Engineer: The surface in question is a patch on an ArsR family transcriptional regulator from Bacteroidota, where two stretches of helix meet a neighbouring strand and its loops. The binder covering it is an antibody Fv, with each chain numbered sequentially from its first residue.

Target: MEDKQFYSPEEKQMARFAKALSHPVRIYICDLLSKQSCCYSGDLAEEVPIARSTLSQHLKELKNAGLIQGEIMPPKIKYCLNKENWALAKQLFKQLFK

Starting design: VH: EVQLVESGGGLVQPGGSLRLSCAASGFRSLYYSLHWVRQAPGKGLEWVGWIIFDADAADYADSVKGRFTISADTSKNTAYLQMNSLRAEDTAVYYCARKIGPFEYWGQGTLVTVSS VL: DIQMTQSPSSLSASVGDRVTITCRASQDIGEQLAWYQQKPGKAPKLLIYSGDELYSGVPSRFSGSGSGTDFTLTISSLQPEDFATYYCQQYFSSPKTFGQGTKVEIK

Structure prediction before any mutation:
Amino acid sequence: MEDKQFYSPEEKQMARFAKALSHPVRIYICDLLSKQSCCYSGDLAEEVPIARSTLSQHLKELKNAGLIQGEIMPPKIKYCLNKENWALAKQLFKQLFK
Amino acid sequence: EVQLVESGGGLVQPGGSLRLSCAASGFRSLYYSLHWVRQAPGKGLEWVGWIIFDADAADYADSVKGRFTISADTSKNTAYLQMNSLRAEDTAVYYCARKIGPFEYWGQGTLVTVSS
Amino acid sequence: DIQMTQSPSSLSASVGDRVTITCRASQDIGEQLAWYQQKPGKAPKLLIYSGDELYSGVPSRFSGSGSGTDFTLTISSLQPEDFATYYCQQYFSSPKTFGQGTKVEIK
Repeated sequence: MEDKQFYSPEEKQMARFAKALSHPVRIYICDLLSKQSCCYSGDLAEEVPIARSTLSQHLKELKNAGLIQGEIMPPKIKYCLNKENWALAKQLFKQLFK
Repeated sequence: EVQLVESGGGLVQPGGSLRLSCAASGFRSLYYSLHWVRQAPGKGLEWVGWIIFDADAADYADSVKGRFTISADTSKNTAYLQMNSLRAEDTAVYYCARKIGPFEYWGQGTLVTVSS
Repeated sequence: DIQMTQSPSSLSASVGDRVTITCRASQDIGEQLAWYQQKPGKAPKLLIYSGDELYSGVPSRFSGSGSGTDFTLTISSLQPEDFATYYCQQYFSSPKTFGQGTKVEIK
């Protein structure tokens, strides 16, 4: 695991964000949440034409990268953008693309 | 070479105000979140709040909302913690820390004592 | 708020011992957990991030494991400089929260 100590925390965090955003469904979810407050998983399932188990995997990818956060309110889960990480991602990618 | 330096700590009476500074030097960019974390004597670490330079974004712990304000002066690479309506339970060493993911760099802290 | 619970709150160990500290999150935080070491009068130092990633310059006797809600810091062979207080911390969401700490003392 020497390669992960070679790269800066900034590069590693950018890579996690980029991997999380590397699917049209996940981009759509993030765009939706950026324009609304929070959204329940059931309502998200109505927004995208995919199986519920596939949606859950996409939400897990976004959550594990830190771009969204979930609050478990059984039997429902409410998802919101992570405001800190969203702002950080914008700044990091702006620096990369400049 | 990378350094965070807190200043402005001291003794203040309950109900008083104090402004802390966190000067950052040696960083190549300001693209990180800057956090304030405090530690009461003999106690654990408590997150206070964060700000991102050049972004219109900050947030606070419930225990300090309405009393504390975090601001930044990008031209001076300095963040500030304005503490108003201070209480005895605000007595702590106040650290600033750079966060990109975890808290990677910490200052050495500045002591705030709230006592009559 | 996501509560972080460390166990044990303190322990006594000898140089050379294997030390294990656990941390439990009240909600799934993915892998966004860090471990810090703090000595008296000093600022915390980052040891482990992303649950299991060793920070640059940290000795390889430190390791982290876990994801979701259950996390472990392991010191494979305790050294004299490792007597300190250890904190876990989630950086998944605000408010960022720390465990209450685990004091590792000389036996």

What does each chain cover?

Analyst: The heavy chain sits mostly over the helices, near Pro9, Glu10 and the run from Glu84 to Gln95. The light chain reaches Lys63, Gln69 and Asn82. The patch is mixed: Glu10 and Glu84 are acidic, Lys63 is basic, Ala87 and Leu88 are greasy, and Gln91 and Gln95 are polar. Everything here, structures and outcomes alike, is computed rather than measured: the binding predictions come from a model's own scoring of the interface.

Engineer: Start with heavy I52T. Ile52, in CDR-H2, lies against the target's Ala87 and Leu88. What does threonine do there?

Analyst: The variant is less likely to bind, by the model, so the working design stays as it is. The prediction doesn't settle where Thr52 sits. Threonine is smaller and more polar than isoleucine, which probably suits this greasy spot less well.

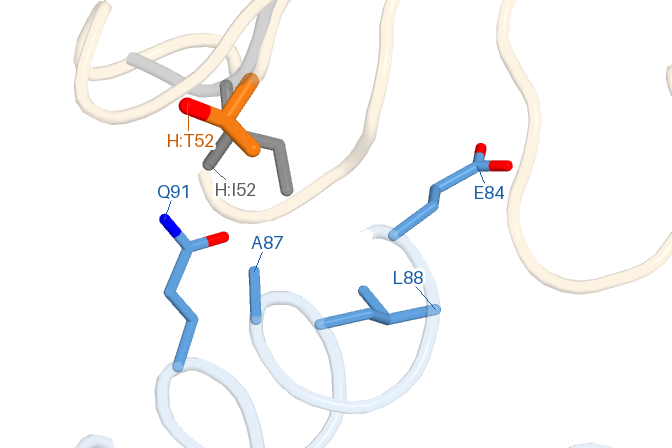
Heavy I52T, with the old side chain in gray, the new one in orange and target residues Glu84, Ala87, Leu88 and Gln91 in blue. Dashes in these pictures mark polar contacts in a single prediction; the text counts only contacts that most of the models share.

Engineer: Next, light L54T. Leu54, in CDR-L2, has no lasting contact with the target.

Analyst: The model sees essentially no change in binding, and the replacement is not kept. Thr54 makes no lasting contact either. Light Ser56 now touches the target's Gln5, with no visible benefit.

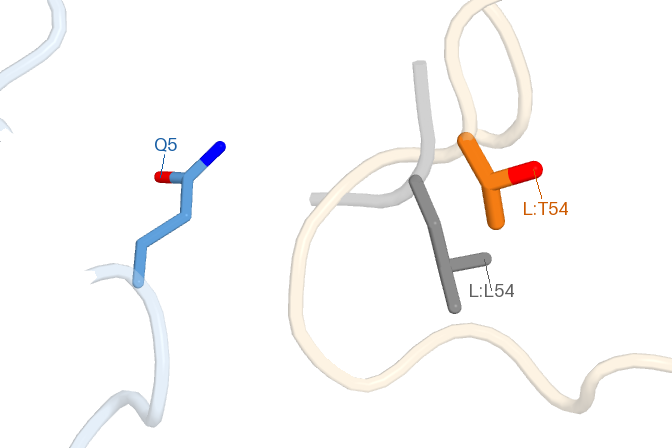
Light L54T, with target residue Gln5 drawn.

Engineer: Light D28V removes a charge. Asp28, in CDR-L1, forms a salt bridge with the target's Lys63.

Analyst: This variant is predicted to bind more weakly, and Asp28 remains. Val28 has no well-defined position in the model. Valine carries no charge, so it cannot replace the salt bridge, which is the likely reason.

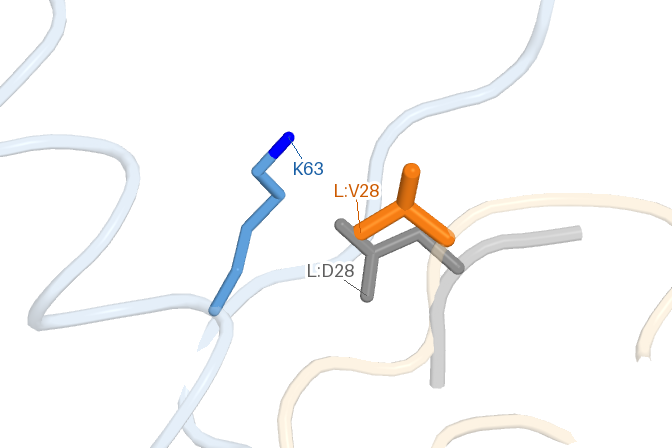
Light D28V, with target residue Lys63 drawn.

Engineer: What about light E53Q? Glu53 is in CDR-L2 and holds on to nothing on the target.

Analyst: Predicted binding is about level with the working design, which is left unchanged. Gln53 finds no steady partner either, so losing the negative charge appears to matter little here.

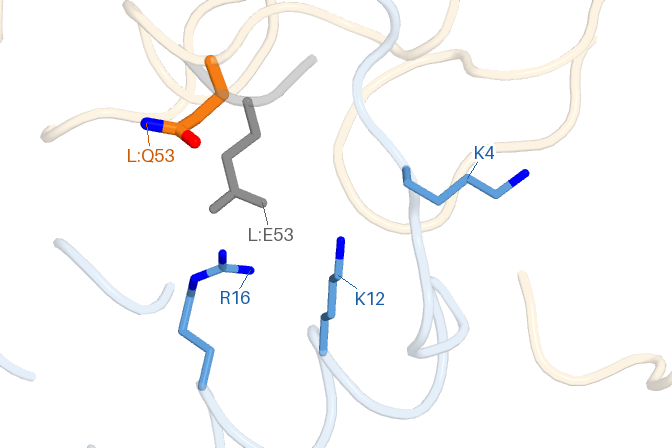
Light E53Q, with target residues Lys4, Lys12 and Arg16 drawn.

Engineer: Then heavy I100T, in CDR-H3. Ile100 nestles against Pro9, Glu10 and Leu88 of the target.

Analyst: It comes out behind in the prediction, and Ile100 stays. The model is unsure where Thr100 goes. A smaller, more polar side chain probably gives up some of the hydrophobic contact isoleucine had.

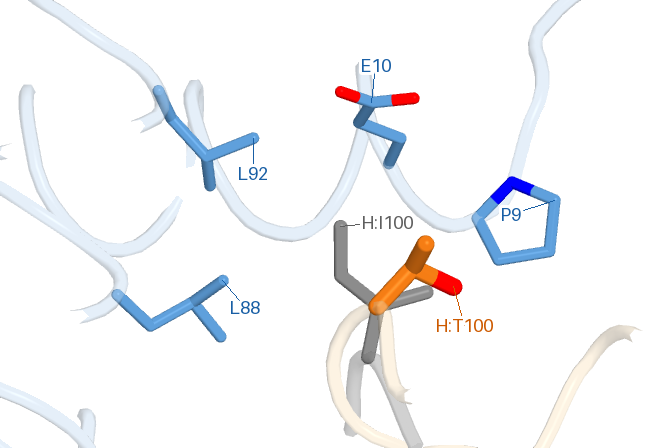
Heavy I100T, with target residues Pro9, Glu10, Leu88 and Leu92 drawn.

Engineer: Heavy Y31R puts a positive charge in CDR-H1, where Tyr31 rests on the target's Gln91 and Gln95.

Analyst: The replacement is predicted to impair binding and is dropped. Arg31 is not placed with confidence. One plausible reason is that its charge finds no acidic partner beside these two neutral glutamines.

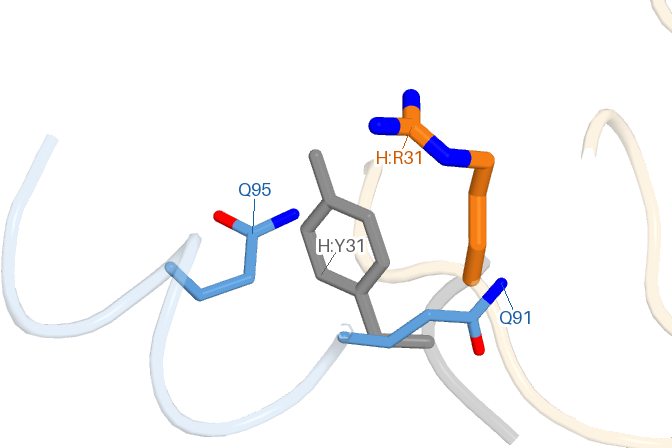
Heavy Y31R, with target residues Gln91 and Gln95 drawn.

Engineer: Now light K96L, in CDR-L3. Lys96 forms a salt bridge with the target's Glu84.

Analyst: This variant is more likely to bind, by the model, and Leu96 is carried forward. Yet Leu96 makes no lasting contact with the target, and the salt bridge is gone. The listed contacts don't explain the gain.

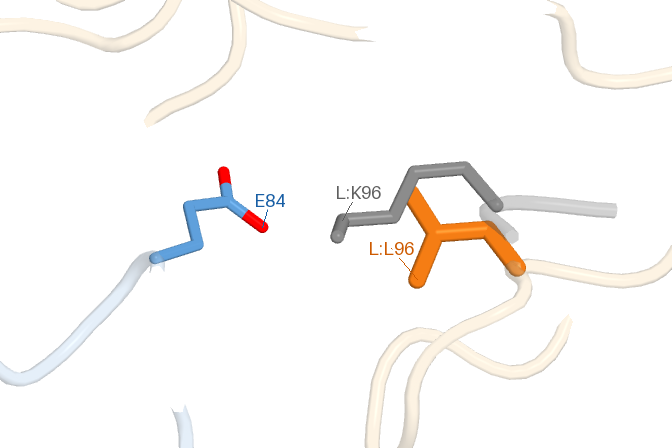
Light K96L, with target residue Glu84 drawn.

Engineer: With Leu96 in the working design, heavy R98L is next. Arg98, in CDR-H3, forms a salt bridge with the target's Glu10.

Analyst: The variant is predicted to bind more weakly, so Arg98 is retained. Leu98 has no steady contact. Heavy Tyr32 picks up a hydrogen bond to Glu10, but the backbone hydrogen bond from light Phe92 to Asn82 disappears. Leucine's lack of charge, which rules out the salt bridge, is the likeliest cause.

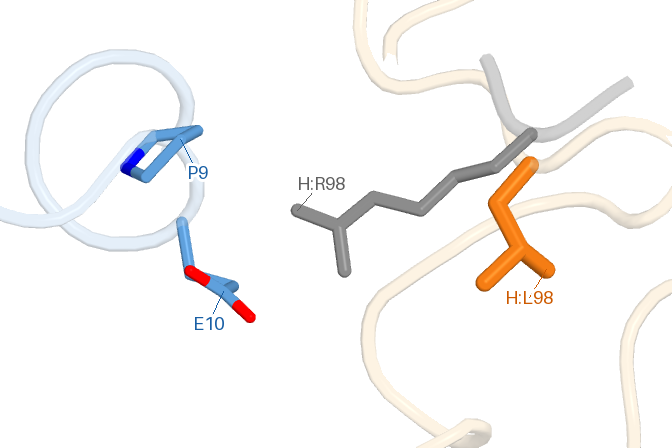
Heavy R98L, with target residues Pro9 and Glu10 drawn.

Engineer: Back to position 31 with heavy Y31L. In the working design Tyr31 touches Gln91 and Gln95, and also hydrogen-bonds to Gln95.

Analyst: Leucine comes out ahead in the prediction and joins the working design. Leu31 lies against Gln91, Leu92 and Gln95, and the backbone of heavy Asp54 gains a hydrogen bond to Gln91. The added contact with Leu92 suits a greasy side chain and may outweigh the lost hydrogen bond.

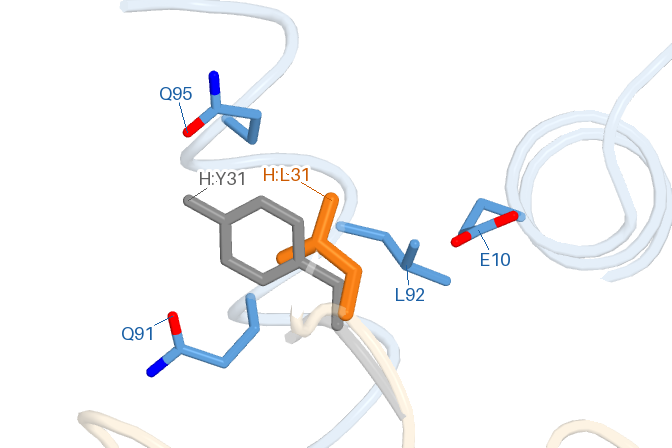
Heavy Y31L, with target residues Glu10, Gln91, Leu92 and Gln95 drawn.

Engineer: Heavy I52N returns to CDR-H2, where Ile52 still covers Ala87 and Leu88.

Analyst: Predicted binding drops by a wide margin, and Ile52 stays. Asn52 has no settled position. Asparagine is strongly polar, probably a poor match for the hydrophobic side chains beneath it.

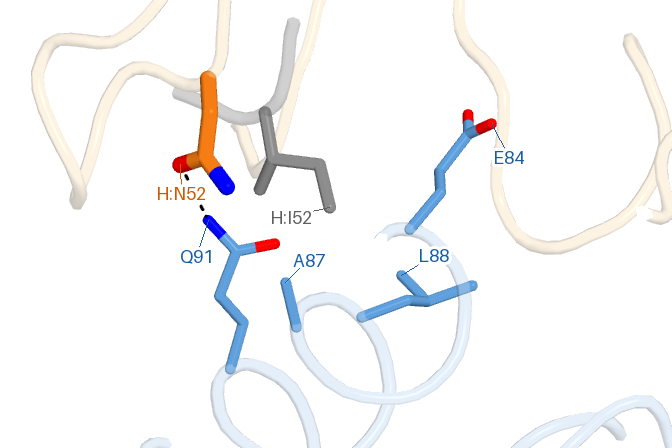
Heavy I52N, with target residues Glu84, Ala87, Leu88 and Gln91 drawn.

Engineer: Heavy G101Q adds a side chain in CDR-H3. Gly101 makes only marginal contact with the target's Gln13.

Analyst: The replacement is predicted to improve binding, and Gln101 is carried forward. It lies along the target's Arg16 and hydrogen-bonds to it, while heavy Ile100 loses its contact with Leu88. A long polar side chain can reach a partner that glycine cannot, which probably accounts for the gain.

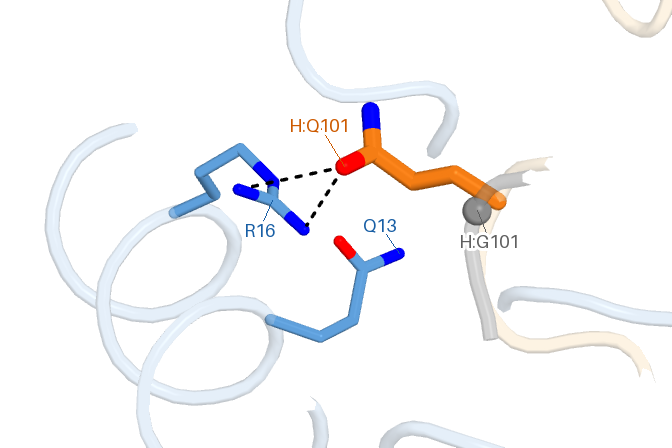
Heavy G101Q, with target residues Gln13 and Arg16 drawn.

Engineer: Heavy S33W is a big jump in size. Ser33, in CDR-H1, touches the target's Glu84 and hydrogen-bonds to it.

Analyst: By the model this variant is far less likely to bind, and Ser33 stays. Trp33 is not confidently placed. Tryptophan is much larger than serine and lacks its hydroxyl, so it probably fits poorly in the same space.

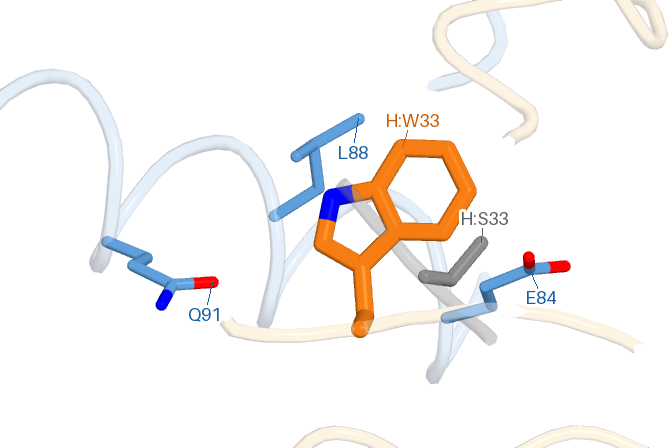
Heavy S33W, with target residues Glu84, Leu88 and Gln91 drawn.

Engineer: Light E31H swaps an acidic residue in CDR-L1. Glu31 has no steady contact with the target.

Analyst: The prediction barely separates the two, and Glu31 is kept. His31 makes no steady contact either, which fits a position away from the working interface.

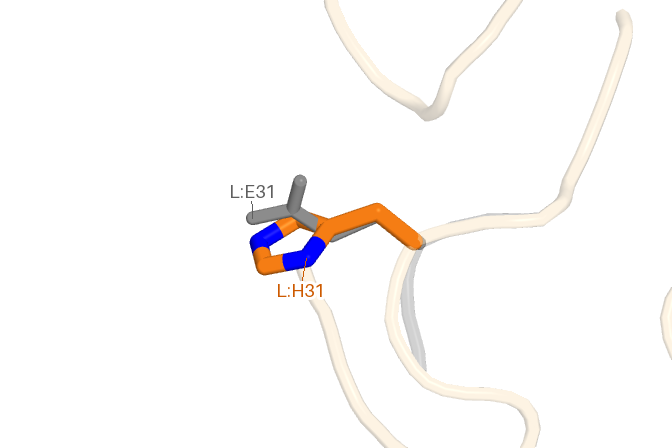
Light E31H, with no target residue close enough to be drawn.

Engineer: Light F92Y adds only a hydroxyl. Phe92, in CDR-L3, lies against the target's Lys63 and Gln69.

Analyst: The variant is predicted to bind more tightly, and Tyr92 enters the working design. It keeps both contacts, and its side chain hydrogen-bonds to the backbone of Gly70. Its own backbone also hydrogen-bonds to Asn82. The ring is retained while the hydroxyl offers a new polar contact, a likely source of the improvement.

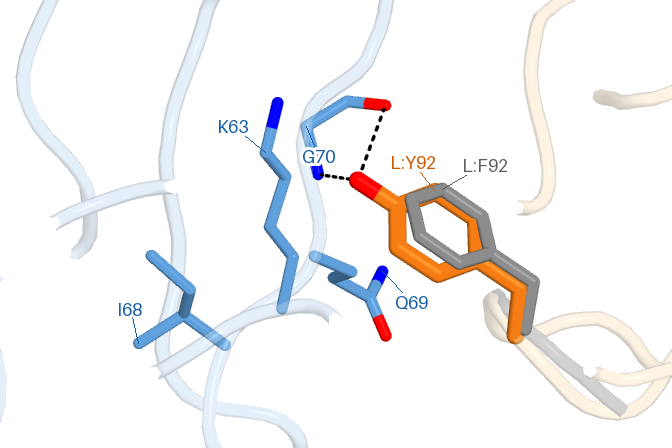
Light F92Y, with target residues Lys63, Ile68, Gln69 and Gly70 drawn.

Engineer: Heavy R98H tries another side chain opposite Glu10, where Arg98 has its salt bridge.

Analyst: Histidine falls far behind in the prediction, and Arg98 stays. His98 has only slight contact with Glu10. Heavy Tyr32 now touches Gln91, but Ser29 loses its hydrogen bond to Glu10 and Leu31 loses Gln91 and Leu92. Histidine is shorter than arginine and often uncharged, so it is probably a weak substitute.

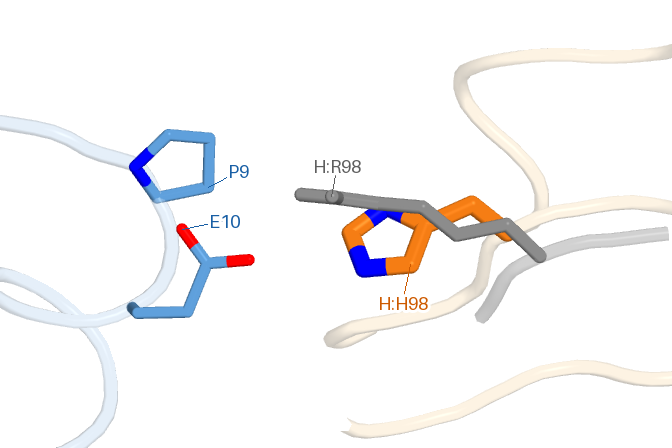
Heavy R98H, with target residues Pro9 and Glu10 drawn.

Engineer: Heavy S33A keeps position 33 small but removes the hydroxyl that serine offers to Glu84.

Analyst: Binding is predicted to be much weaker, and Ser33 remains. Ala33 still touches Glu84 but cannot form the side-chain hydrogen bond, a likely part of the loss. Leu31 also loses Gln91, Lys99 no longer lies against Glu84, and Ile100 leaves Glu10. A new contact between heavy Arg28 and the target's Ser8 doesn't compensate.

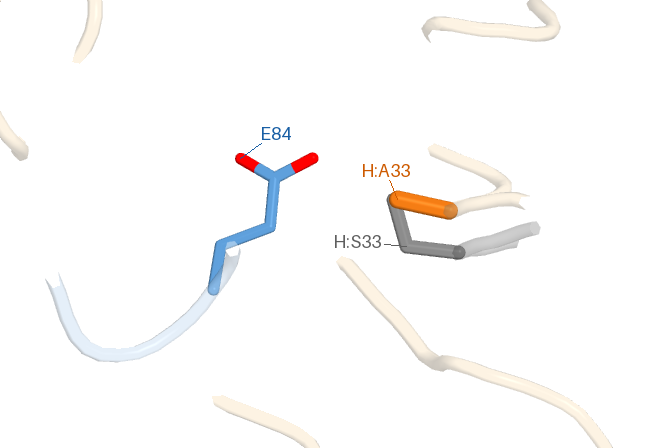
Heavy S33A, with target residue Glu84 drawn.

Engineer: And heavy S29N? Ser29, in CDR-H1, hydrogen-bonds to the target's Glu10.

Analyst: The model makes this variant much less likely to bind, so Ser29 is kept. Asn29 still hydrogen-bonds to Glu10. Elsewhere, heavy Ala55 loses Gln91 and the backbone of light Ser94 loses its hydrogen bond to Gln69. Those losses don't clearly explain so large a drop.

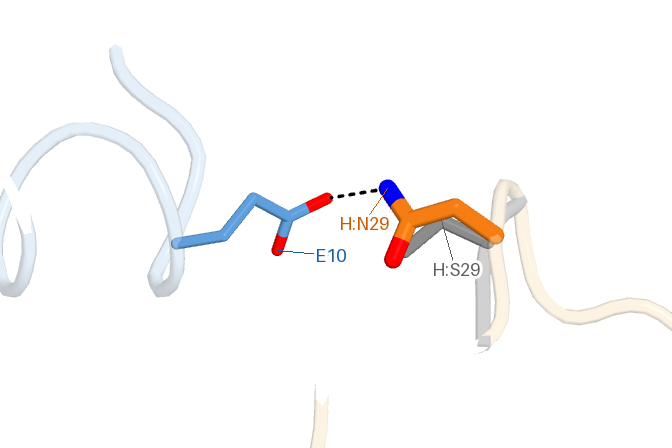
Heavy S29N, with target residue Glu10 drawn.

Engineer: Which design finishes on top, and how does it compare with the start?

Analyst: The best design carries heavy Y31L/G101Q and light K96L/F92Y. It is far more likely to bind than the starting design, by the model, and its predicted interface is confident.

Final design: VH: EVQLVESGGGLVQPGGSLRLSCAASGFRSLLYSLHWVRQAPGKGLEWVGWIIFDADAADYADSVKGRFTISADTSKNTAYLQMNSLRAEDTAVYYCARKIQPFEYWGQGTLVTVSS VL: DIQMTQSPSSLSASVGDRVTITCRASQDIGEQLAWYQQKPGKAPKLLIYSGDELYSGVPSRFSGSGSGTDFTLTISSLQPEDFATYYCQQYYSSPLTFGQGTKVEIK

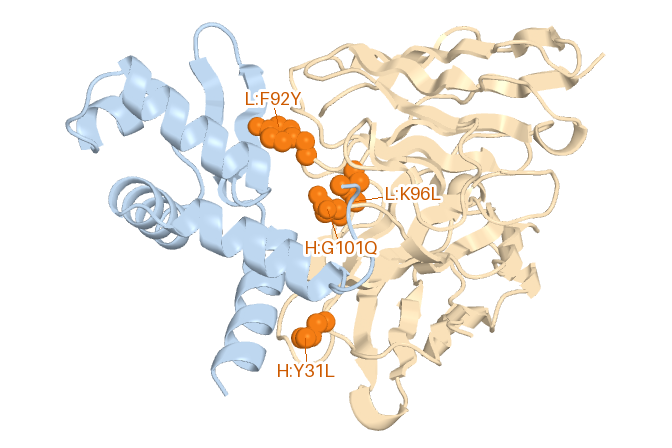
The whole final complex, with the target in pale blue, the binder in pale orange and the side chains that differ from the start as orange spheres.

Engineer: What does this target want from a binder?

Analyst: The predictions favor a heavy chain that matches each part of the helical surface. Over Ala87 and Leu88, keep position 52 hydrophobic: threonine is predicted to weaken binding, and asparagine to weaken it far more. Isoleucine at 100 also beats threonine. At 31, beside Gln91, Leu92 and Gln95, leucine is favored over tyrosine, and arginine is disfavored.

Opposite the acidic residues, keep arginine at 98 for Glu10, since neither leucine nor histidine replaces it, and a small hydroxyl-bearing serine at 33 for Glu84, since both alanine and tryptophan fall far behind. Keep Ser29 too, though the reason is unclear. A long polar side chain at 101 can use Arg16.

On the light chain, the predictions favor an acidic residue at 28 for Lys63 and tyrosine at 92, where an aromatic ring and a hydroxyl both find contacts. Leucine at 96 is favored over lysine, but without a contact to explain it, that is a result to note rather than a rule. Positions 31, 53 and 54 appear tolerant of the single changes tried. Above all, avoid trading away a matched charge or putting polar side chains over the greasy patch.